# Tuning a nanobody against a helix-turn-helix protein

The target, an HTH cro/C1-type domain-containing protein: MALKTRMKEYRARYQMSQEDLAGLVGVRRETIGNLEKGRYNPSLKLAMDIARVFETTVEELFWFTEE

The starting nanobody: QVKLEESGGGLVQAGRSLRLSCAASEHLFKLLGSGWFRQAPGKERESVAVINREGDRTSYADSVKGRFTISRDNAKKTLYLQMNSLKPEDTAVYYCAAVSLSRGSGFSWGQGTQVTVSS

Predicted structure:
């Protein structure tokens, strides 16, 4: 199962850097970068916080596919 | 929904300083995060500076690093942007923005305050 995300697309809509999003949700920039690459599964809290920033749902933002 | 009101904009000569204030209807520690965005005529709104809920992490646009400082006063429910060494390129409408912890969030935006930097 591989994590997929639309974070980069949403972040671009707001003209926000990875550092900006990380600052808003209280994590390191590297955490956002790795998440955008699907390198780990986010905590429920982190996923929900990012969805709040982008006024969307966790399910619109993240999903899994076969590797 | 948090209400946000900017103040402190105006006309200023290049090289001078200006401090923007944003009054919030909620305590800042009840917000996921907050920040300042700006929009110049004919351009898209862009992030300028953001600060997290705890106030211990910030981020700045490359074009303002070292010149602008975001800060806040939790007791006054106020977010600030100190803008030093202003340049004509900083001319824009500046918006205060915040994301609440409440369900149905997204960015809440202020009305904007004009900053005009003359050469």
């Amino acid at each position: 199962m591989a994590l997929k995300t639309r974070m980069k697309e949403y972040r671009a809509r707001y003209q926000m850097s990875q550092e900006d999003l990380a600052g808003l949700v209280g994590v390191r920039r590297e955490t956002i970068g790795n998440l955008e690459k699907g390198r780990y599964n986010p905590s429920l809290k982190l996923a929900m916080d990012i969805a709040r920033v982008f006024e969307t749902t966790v399910e619109e933002l993240f999903w899994f596919t076969e590797e | 929904q948090v209400k946000l009101e900017e103040s402190g904009g105006g006309l200023v000569q290049a090289g001078r300083s200006l401090r923007l204030s944003c009054a919030a209807s909620e305590h800042l520690f009840k917000l996921l995060g907050s920040g300042w965005f700006r929009q110049a005529p004919g351009k898209e709104r862009e992030s300028v500076a953001v600060i997290n809920r705890e106030g211990d992490r910030t981020s700045y646009a490359d074009s303002v690093k070292g010149r602008f400082t975001i800060s806040r006063d939790n007791a006054k429910k106020t977010l600030y942007l100190q803008m030093n060494s202003l340049k004509p390129e900083d001319t824009a409408v500046y918006y205060c923005a915040a994301v609440s912890l409440s369900r149905g969030s997204g960015f809440s935006w202020g009305q904007g305050t004009q900053v005009t930097v003359s050469s």

Residues are numbered sequentially along each chain, without an antibody numbering scheme. All structures and binding effects here were computed, and none was measured.

The starting nanobody covered a hydrophobic patch formed by the target's Tyr14, Met16, Leu24 and Val53. Its CDR2 and nearby framework met the target's acidic Glu19 and Asp20, while CDR1 reached Asp49 and CDR3 ran along Arg52. Each candidate was made from the best design so far, called the reference, and compared with it. All mutations were in the nanobody.

## 1. Ile51 to Val and Arg57 to Ser

These CDR2 mutations left the modelled interaction about the same, so the reference stayed. Both side chains at position 51 only grazed the target's Gly23 and Leu24. Arg57 had rested against target Gly26 and Val27, whereas Ser57 hydrogen-bonded to the Gly23 backbone. The nanobody's Lys65 also gained a salt bridge with target Glu19. Gains and losses may have cancelled.

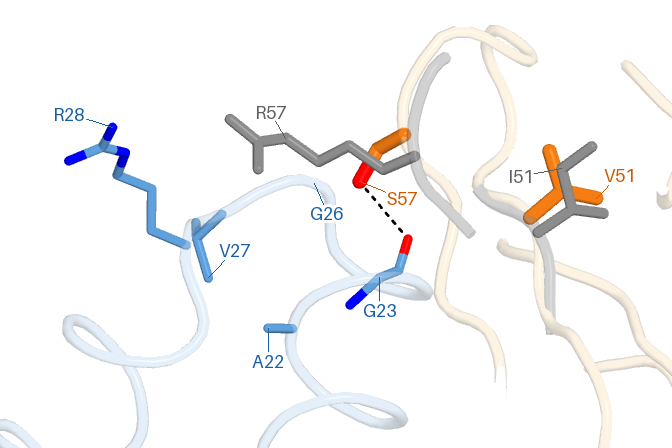
Arg57 to Ser and Ile51 to Val near target Gly23, Gly26 and Val27, with old side chains gray, new ones orange and target residues blue. Throughout, dashed lines are the polar contacts of just the one model drawn; the discussion ignores those that don't recur across predictions.

## 2. Ser34 to Tyr and Thr58 to Ile

The modelled interaction weakened. Ser34 in CDR1 had only brushed target Leu24, as Thr58 in CDR2 had brushed Glu19. The candidate had no reliable pose, so its contacts could not be read, but the bulky tyrosine may have lacked room.

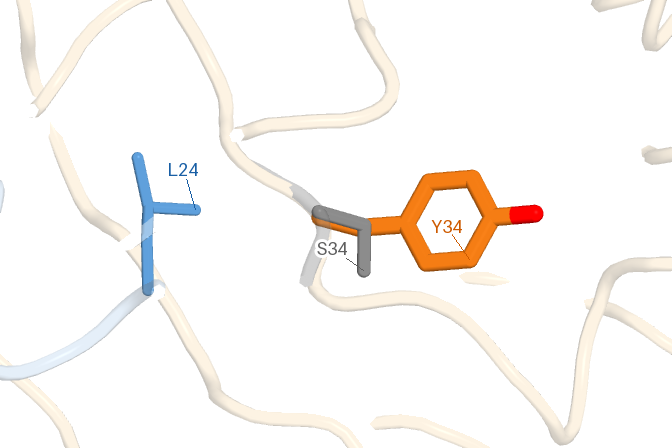
Ser34 to Tyr, overlaid on the reference pose beside target Leu24.

## 3. Gly33 to Pro and Ser59 to Asp

This pair gave a weaker modelled interaction and an uncertain pose. Gly33 in CDR1 had lain at the edge of target Leu24, and proline may have distorted the loop. Ser59 in CDR2 had leaned on target Glu19 and hydrogen-bonded to Asp20. Aspartate would bring another negative charge to that acidic pair.

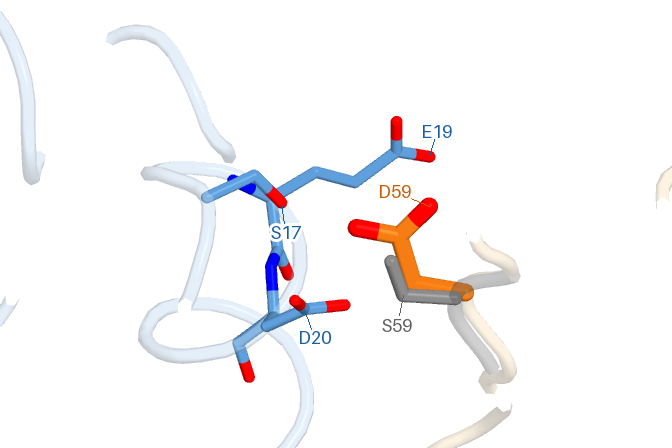
Ser59 to Asp, overlaid on the reference pose near target Glu19 and Asp20.

## 4. Gly33 to Ala and Leu101 to Phe

The modelled interaction became weaker, and the pose could not be trusted. Leu101 in CDR3 had bonded to target Arg52 through its backbone, so an aromatic ring offered no obvious benefit. Even alanine's methyl group at CDR1 position 33 may have been too much near target Leu24.

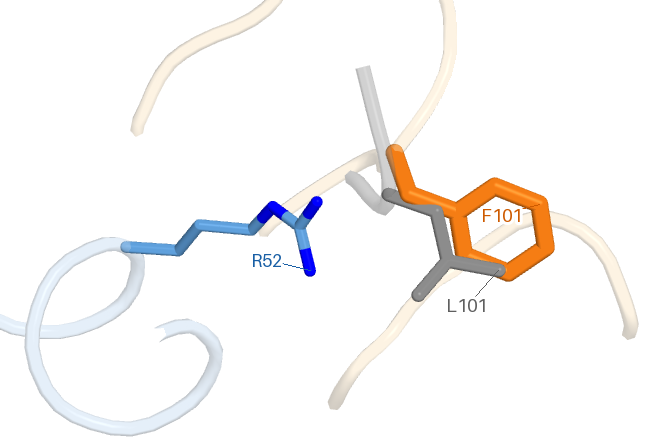
Leu101 to Phe, overlaid on the reference pose beside target Arg52.

## 5. Val50 to Glu and Ser59 to His

With these CDR2 mutations, the modelled interaction weakened and no dependable pose emerged. Val50 had sat against target Asp20 and Leu24, where glutamate would probably meet both a like charge and a nonpolar surface. Histidine also removed the small hydroxyl with which Ser59 had bonded to Asp20.

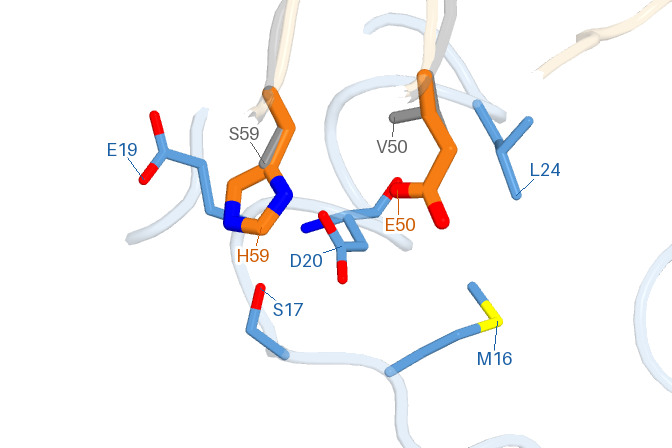
Val50 to Glu and Ser59 to His, overlaid on the reference pose near target Glu19, Asp20 and Leu24.

## 6. Asn52 to Val and Leu101 to Tyr

The result was a weaker modelled interaction without a settled pose. Asn52 in CDR2 had only skimmed target Gly23, Leu24 and Gly26, and Leu101 in CDR3 had bonded to target Arg52 by its backbone. These contacts did not explain the loss.

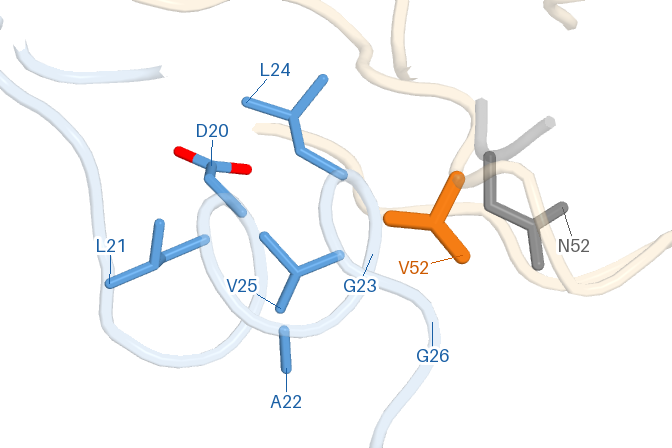
Asn52 to Val, overlaid on the reference pose near target Gly23, Leu24 and Gly26.

## 7. Leu32 to Asn and Ser105 to Met

The modelled interaction held roughly level, and the reference was retained. In CDR1, Leu32 had lain against target Asp49, while Asn32 touched Val25 and hydrogen-bonded to its backbone. In CDR3, Met105 lost serine's slight contact with target Arg52 and Glu55.

The pose also shifted. The nanobody's Gly33 and Ser47 formed backbone hydrogen bonds with target Leu24 and Tyr14, respectively, and its Glu46 met target Gln15. However, its Arg57 left target Gly26 and Val27, and its Val99 left Val53, apparently offsetting the gains.

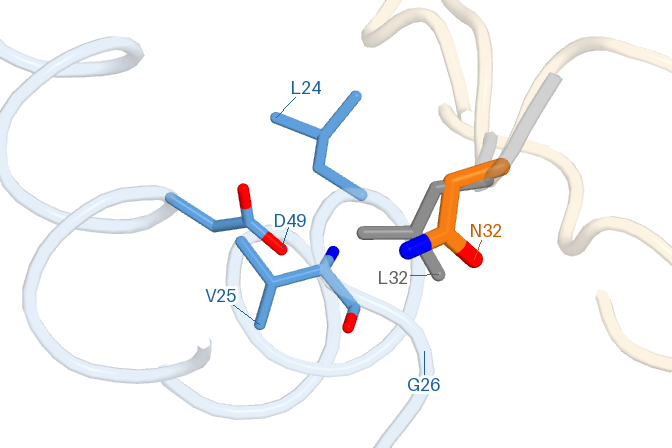
Leu32 to Asn near target Val25 and Asp49, with the old nanobody overlaid on the new pose.

## 8. Ser59 to Gly and Gly106 to Tyr

These mutations weakened the modelled interaction and left the pose unresolved. Glycine at CDR2 position 59 had no hydroxyl to offer target Asp20. Gly106 in CDR3 had bonded backbone to backbone with target Arg52, an arrangement that tyrosine may have disturbed.

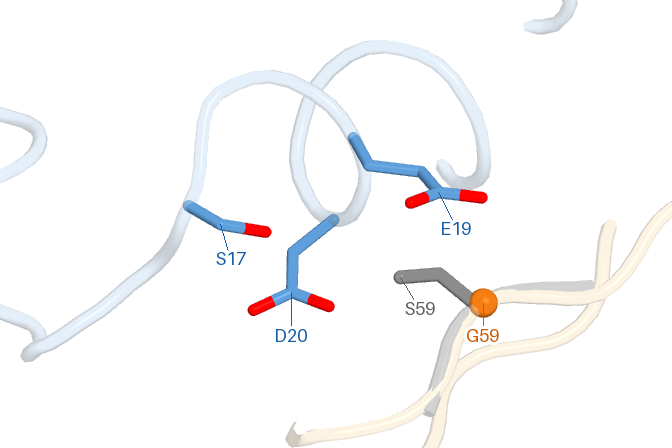
Ser59 to Gly, overlaid on the reference pose near target Glu19 and Asp20.

## 9. Leu32 to Ala and Ser59 to Lys

The modelled interaction was weaker, with no credible pose. Alanine shortened the CDR1 side chain that had reached target Asp49. Lysine in CDR2 might seem suited to target Glu19 and Asp20, but the site may have needed serine's compact hydroxyl more than a positive charge.

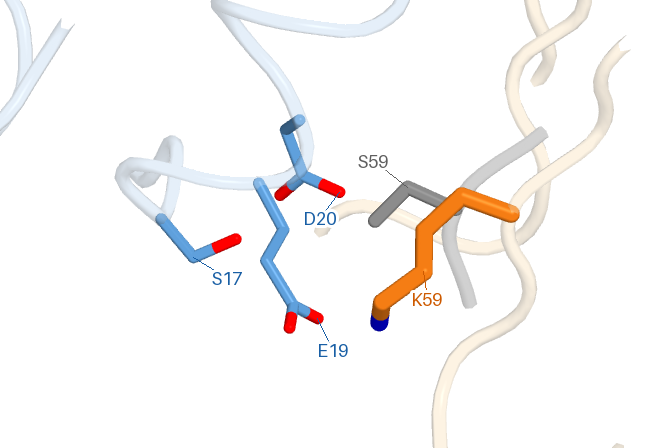
Ser59 to Lys near target Glu19 and Asp20.

## 10. Val50 to Gly and Val99 to Met

This candidate's modelled interaction weakened, and its placement was uncertain. Glycine removed the CDR2 side chain that had covered target Asp20 and Leu24. Val99 in CDR3 had nestled against target Arg52 and Val53, where the longer, flexible methionine may have fitted less well.

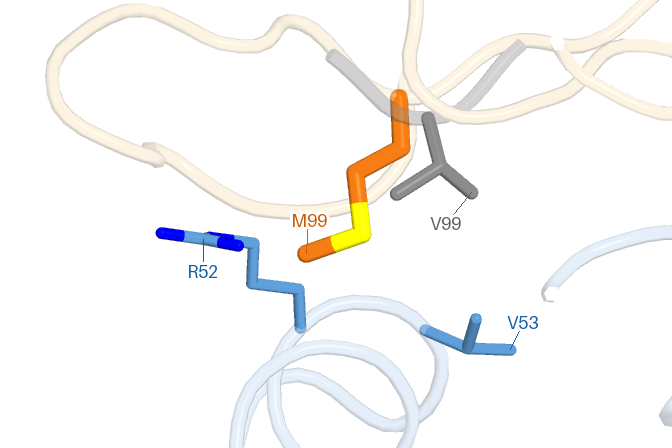
Val99 to Met, overlaid on the reference pose near target Arg52 and Val53.

## 11. Leu32 to Lys and Val99 to Leu

The modelled interaction became much stronger, and this candidate became the reference. Where Leu32 had simply touched target Asp49, Lys32 formed a salt bridge with it and lay along Val25, despite the like charge of target Lys45 nearby. In CDR3, Val99 had contacted target Arg52 and Val53, while Leu99 spanned Val25, Asp49 and Arg52.

The pose shifted, bringing the nanobody's Gly33 into a backbone hydrogen bond with target Leu24, Phe37 onto Tyr14 and Glu46 onto Gln15. Its Arg57 left target Gly26 and Val27, and its Phe107 left Tyr14. Candidate 7 had moved in a partly similar way without benefit, suggesting that the new charge pairing and hydrophobic packing mattered, although their shares could not be separated.

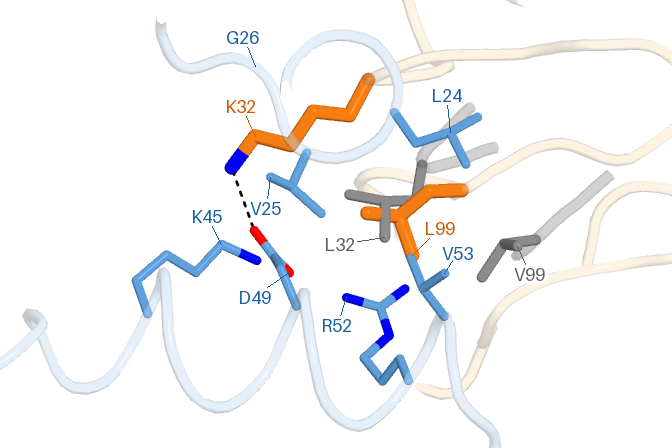
Leu32 to Lys and Val99 to Leu near target Val25, Lys45, Asp49 and Arg52.

## 12. Lys32 to Val and Val50 to Asn

The modelled interaction weakened sharply, and no reliable pose remained. Valine in CDR1 could not keep the salt bridge to target Asp49. Asparagine put a polar amide where CDR2 Val50 had fitted against target Asp20, Gly23 and Leu24. Either loss could have been costly.

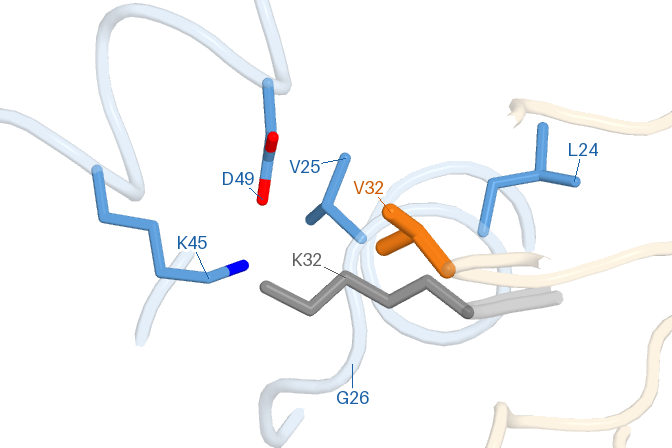
Lys32 to Val near target Val25, Lys45 and Asp49.

## 13. Ser100 to Pro and Arg103 to Pro

These CDR3 mutations strengthened the modelled interaction and were carried forward. Neither original residue had held a lasting target contact. Now the backbones of Pro100 and neighbouring Ser102 hydrogen-bonded to target Arg52, which Pro103 lightly touched, and the nanobody's Leu99 reached target Val53. Proline restricts backbone motion, so the pair may have held the loop in a suitable shape.

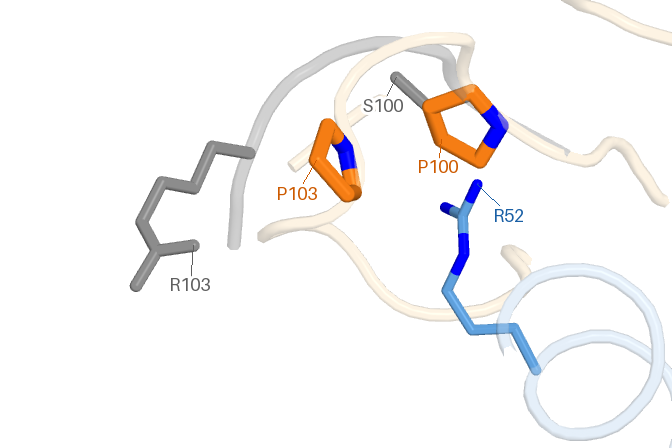
Ser100 to Pro and Arg103 to Pro beside target Arg52.

## 14. Ser102 to Asp and Gly106 to Arg

The modelled interaction grew stronger, making this candidate the reference. In CDR3, Asp102 kept serine's backbone bond to target Arg52, while Arg106 lost glycine's faint contact with it and found no steady partner. The contacts did not explain the gain. A negative charge near Arg52 may have helped, but no salt bridge appeared.

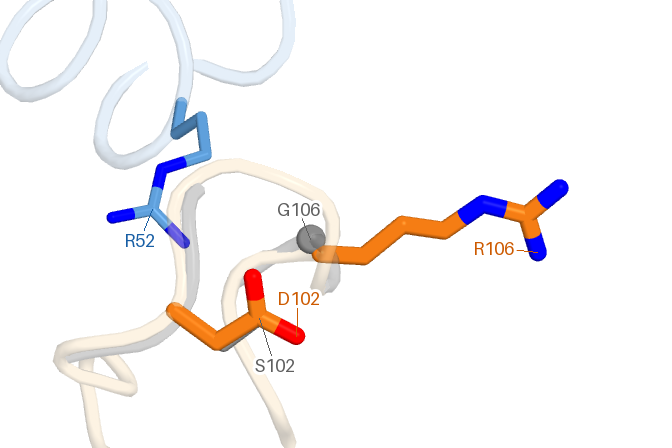
Ser102 to Asp and Gly106 to Arg beside target Arg52.

## 15. Gly33 to Ile and Pro103 to Glu

A far weaker modelled interaction followed, with no trustworthy pose. Gly33 in CDR1 had bonded backbone to backbone with target Leu24, a close approach that branched isoleucine may have blocked. Glutamate also removed the CDR3 proline beside target Arg52, possibly loosening the loop.

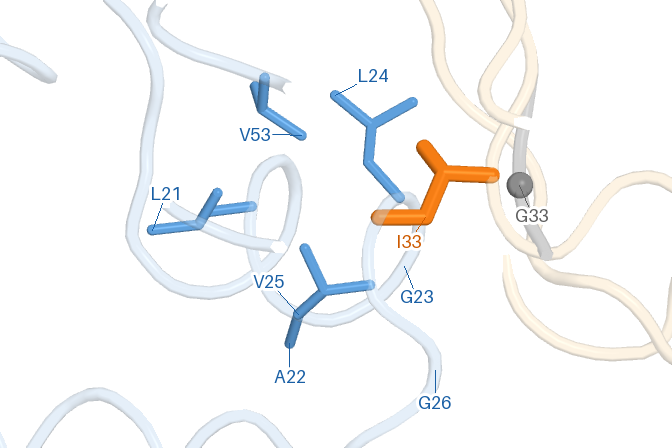
Gly33 to Ile, overlaid on the reference pose near target Gly23, Leu24 and Val25.

## 16. Ser34 to Asn and Pro103 to Ala

The modelled interaction was much weaker. Like their predecessors, Asn34 in CDR1 just brushed target Leu24 and Ala103 in CDR3 just brushed Arg52. Elsewhere, the nanobody's Arg57 lost a salt bridge that it made with target Glu19 in the reference. The local contacts did not account for so large a drop, though altered loop shape might have.

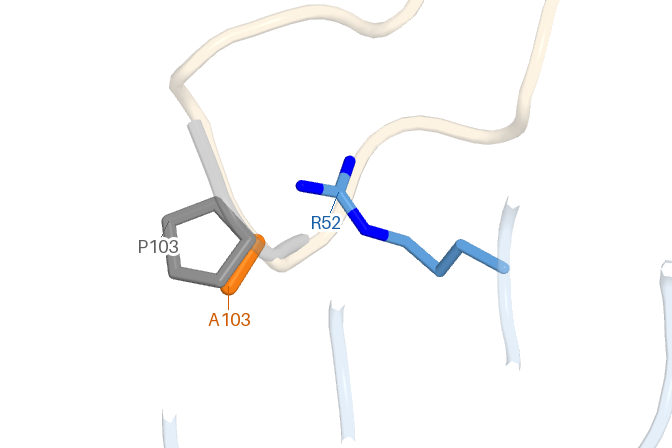
Pro103 to Ala beside target Arg52.

## The resulting design

Candidate 14 was the best overall, carrying Lys32, Leu99, Pro100, Asp102, Pro103 and Arg106. Its modelled interaction was far stronger than the starting nanobody's, and its interface was predicted with confidence.

Its sequence: QVKLEESGGGLVQAGRSLRLSCAASEHLFKLKGSGWFRQAPGKERESVAVINREGDRTSYADSVKGRFTISRDNAKKTLYLQMNSLKPEDTAVYYCAALPLDPGSRFSWGQGTQVTVSS

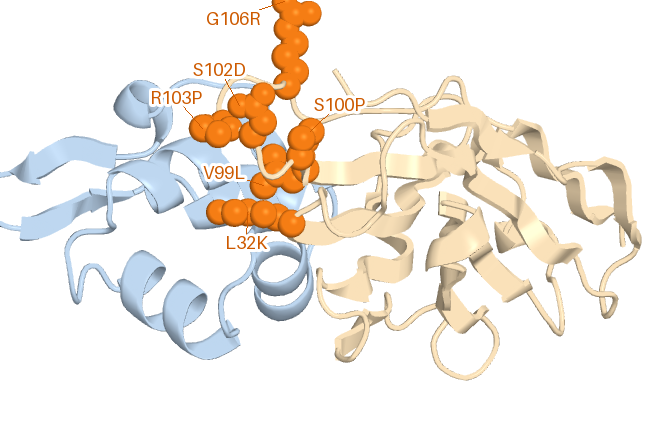
The whole final complex, with the target pale blue, the nanobody pale orange and side chains that differ from the start as orange spheres.

## What this target wants

The predictions favored a positive side chain at nanobody position 32 to pair with target Asp49, together with leucine at 99 against Val25, Arg52 and Val53. They also favored a CDR3 that presented its backbone to Arg52, with prolines at 100 and 103. Asp102 and Arg106 helped as a pair, for unclear reasons.

Across the rest of the modelled interface, the nanobody's Gly33 approached target Leu24, hydrophobic Val50 covered Gly23 and Leu24, and Ser47 and Ser59 hydrogen-bonded to Asp20. Its Arg57 paired with target Glu19, though serine had been tolerated there in the starting design. Its aromatic Phe37 and Trp109 met target Tyr14, and Phe107 met Arg52 and Val53.

The predictions disfavored candidates that added a side chain at 33, enlarged Ser34, made Val50 polar or tiny, replaced Ser59, put an aromatic ring at 101 or gave up Pro103. Because every mutation came with a partner, these patterns are stronger evidence than any verdict on a single substitution.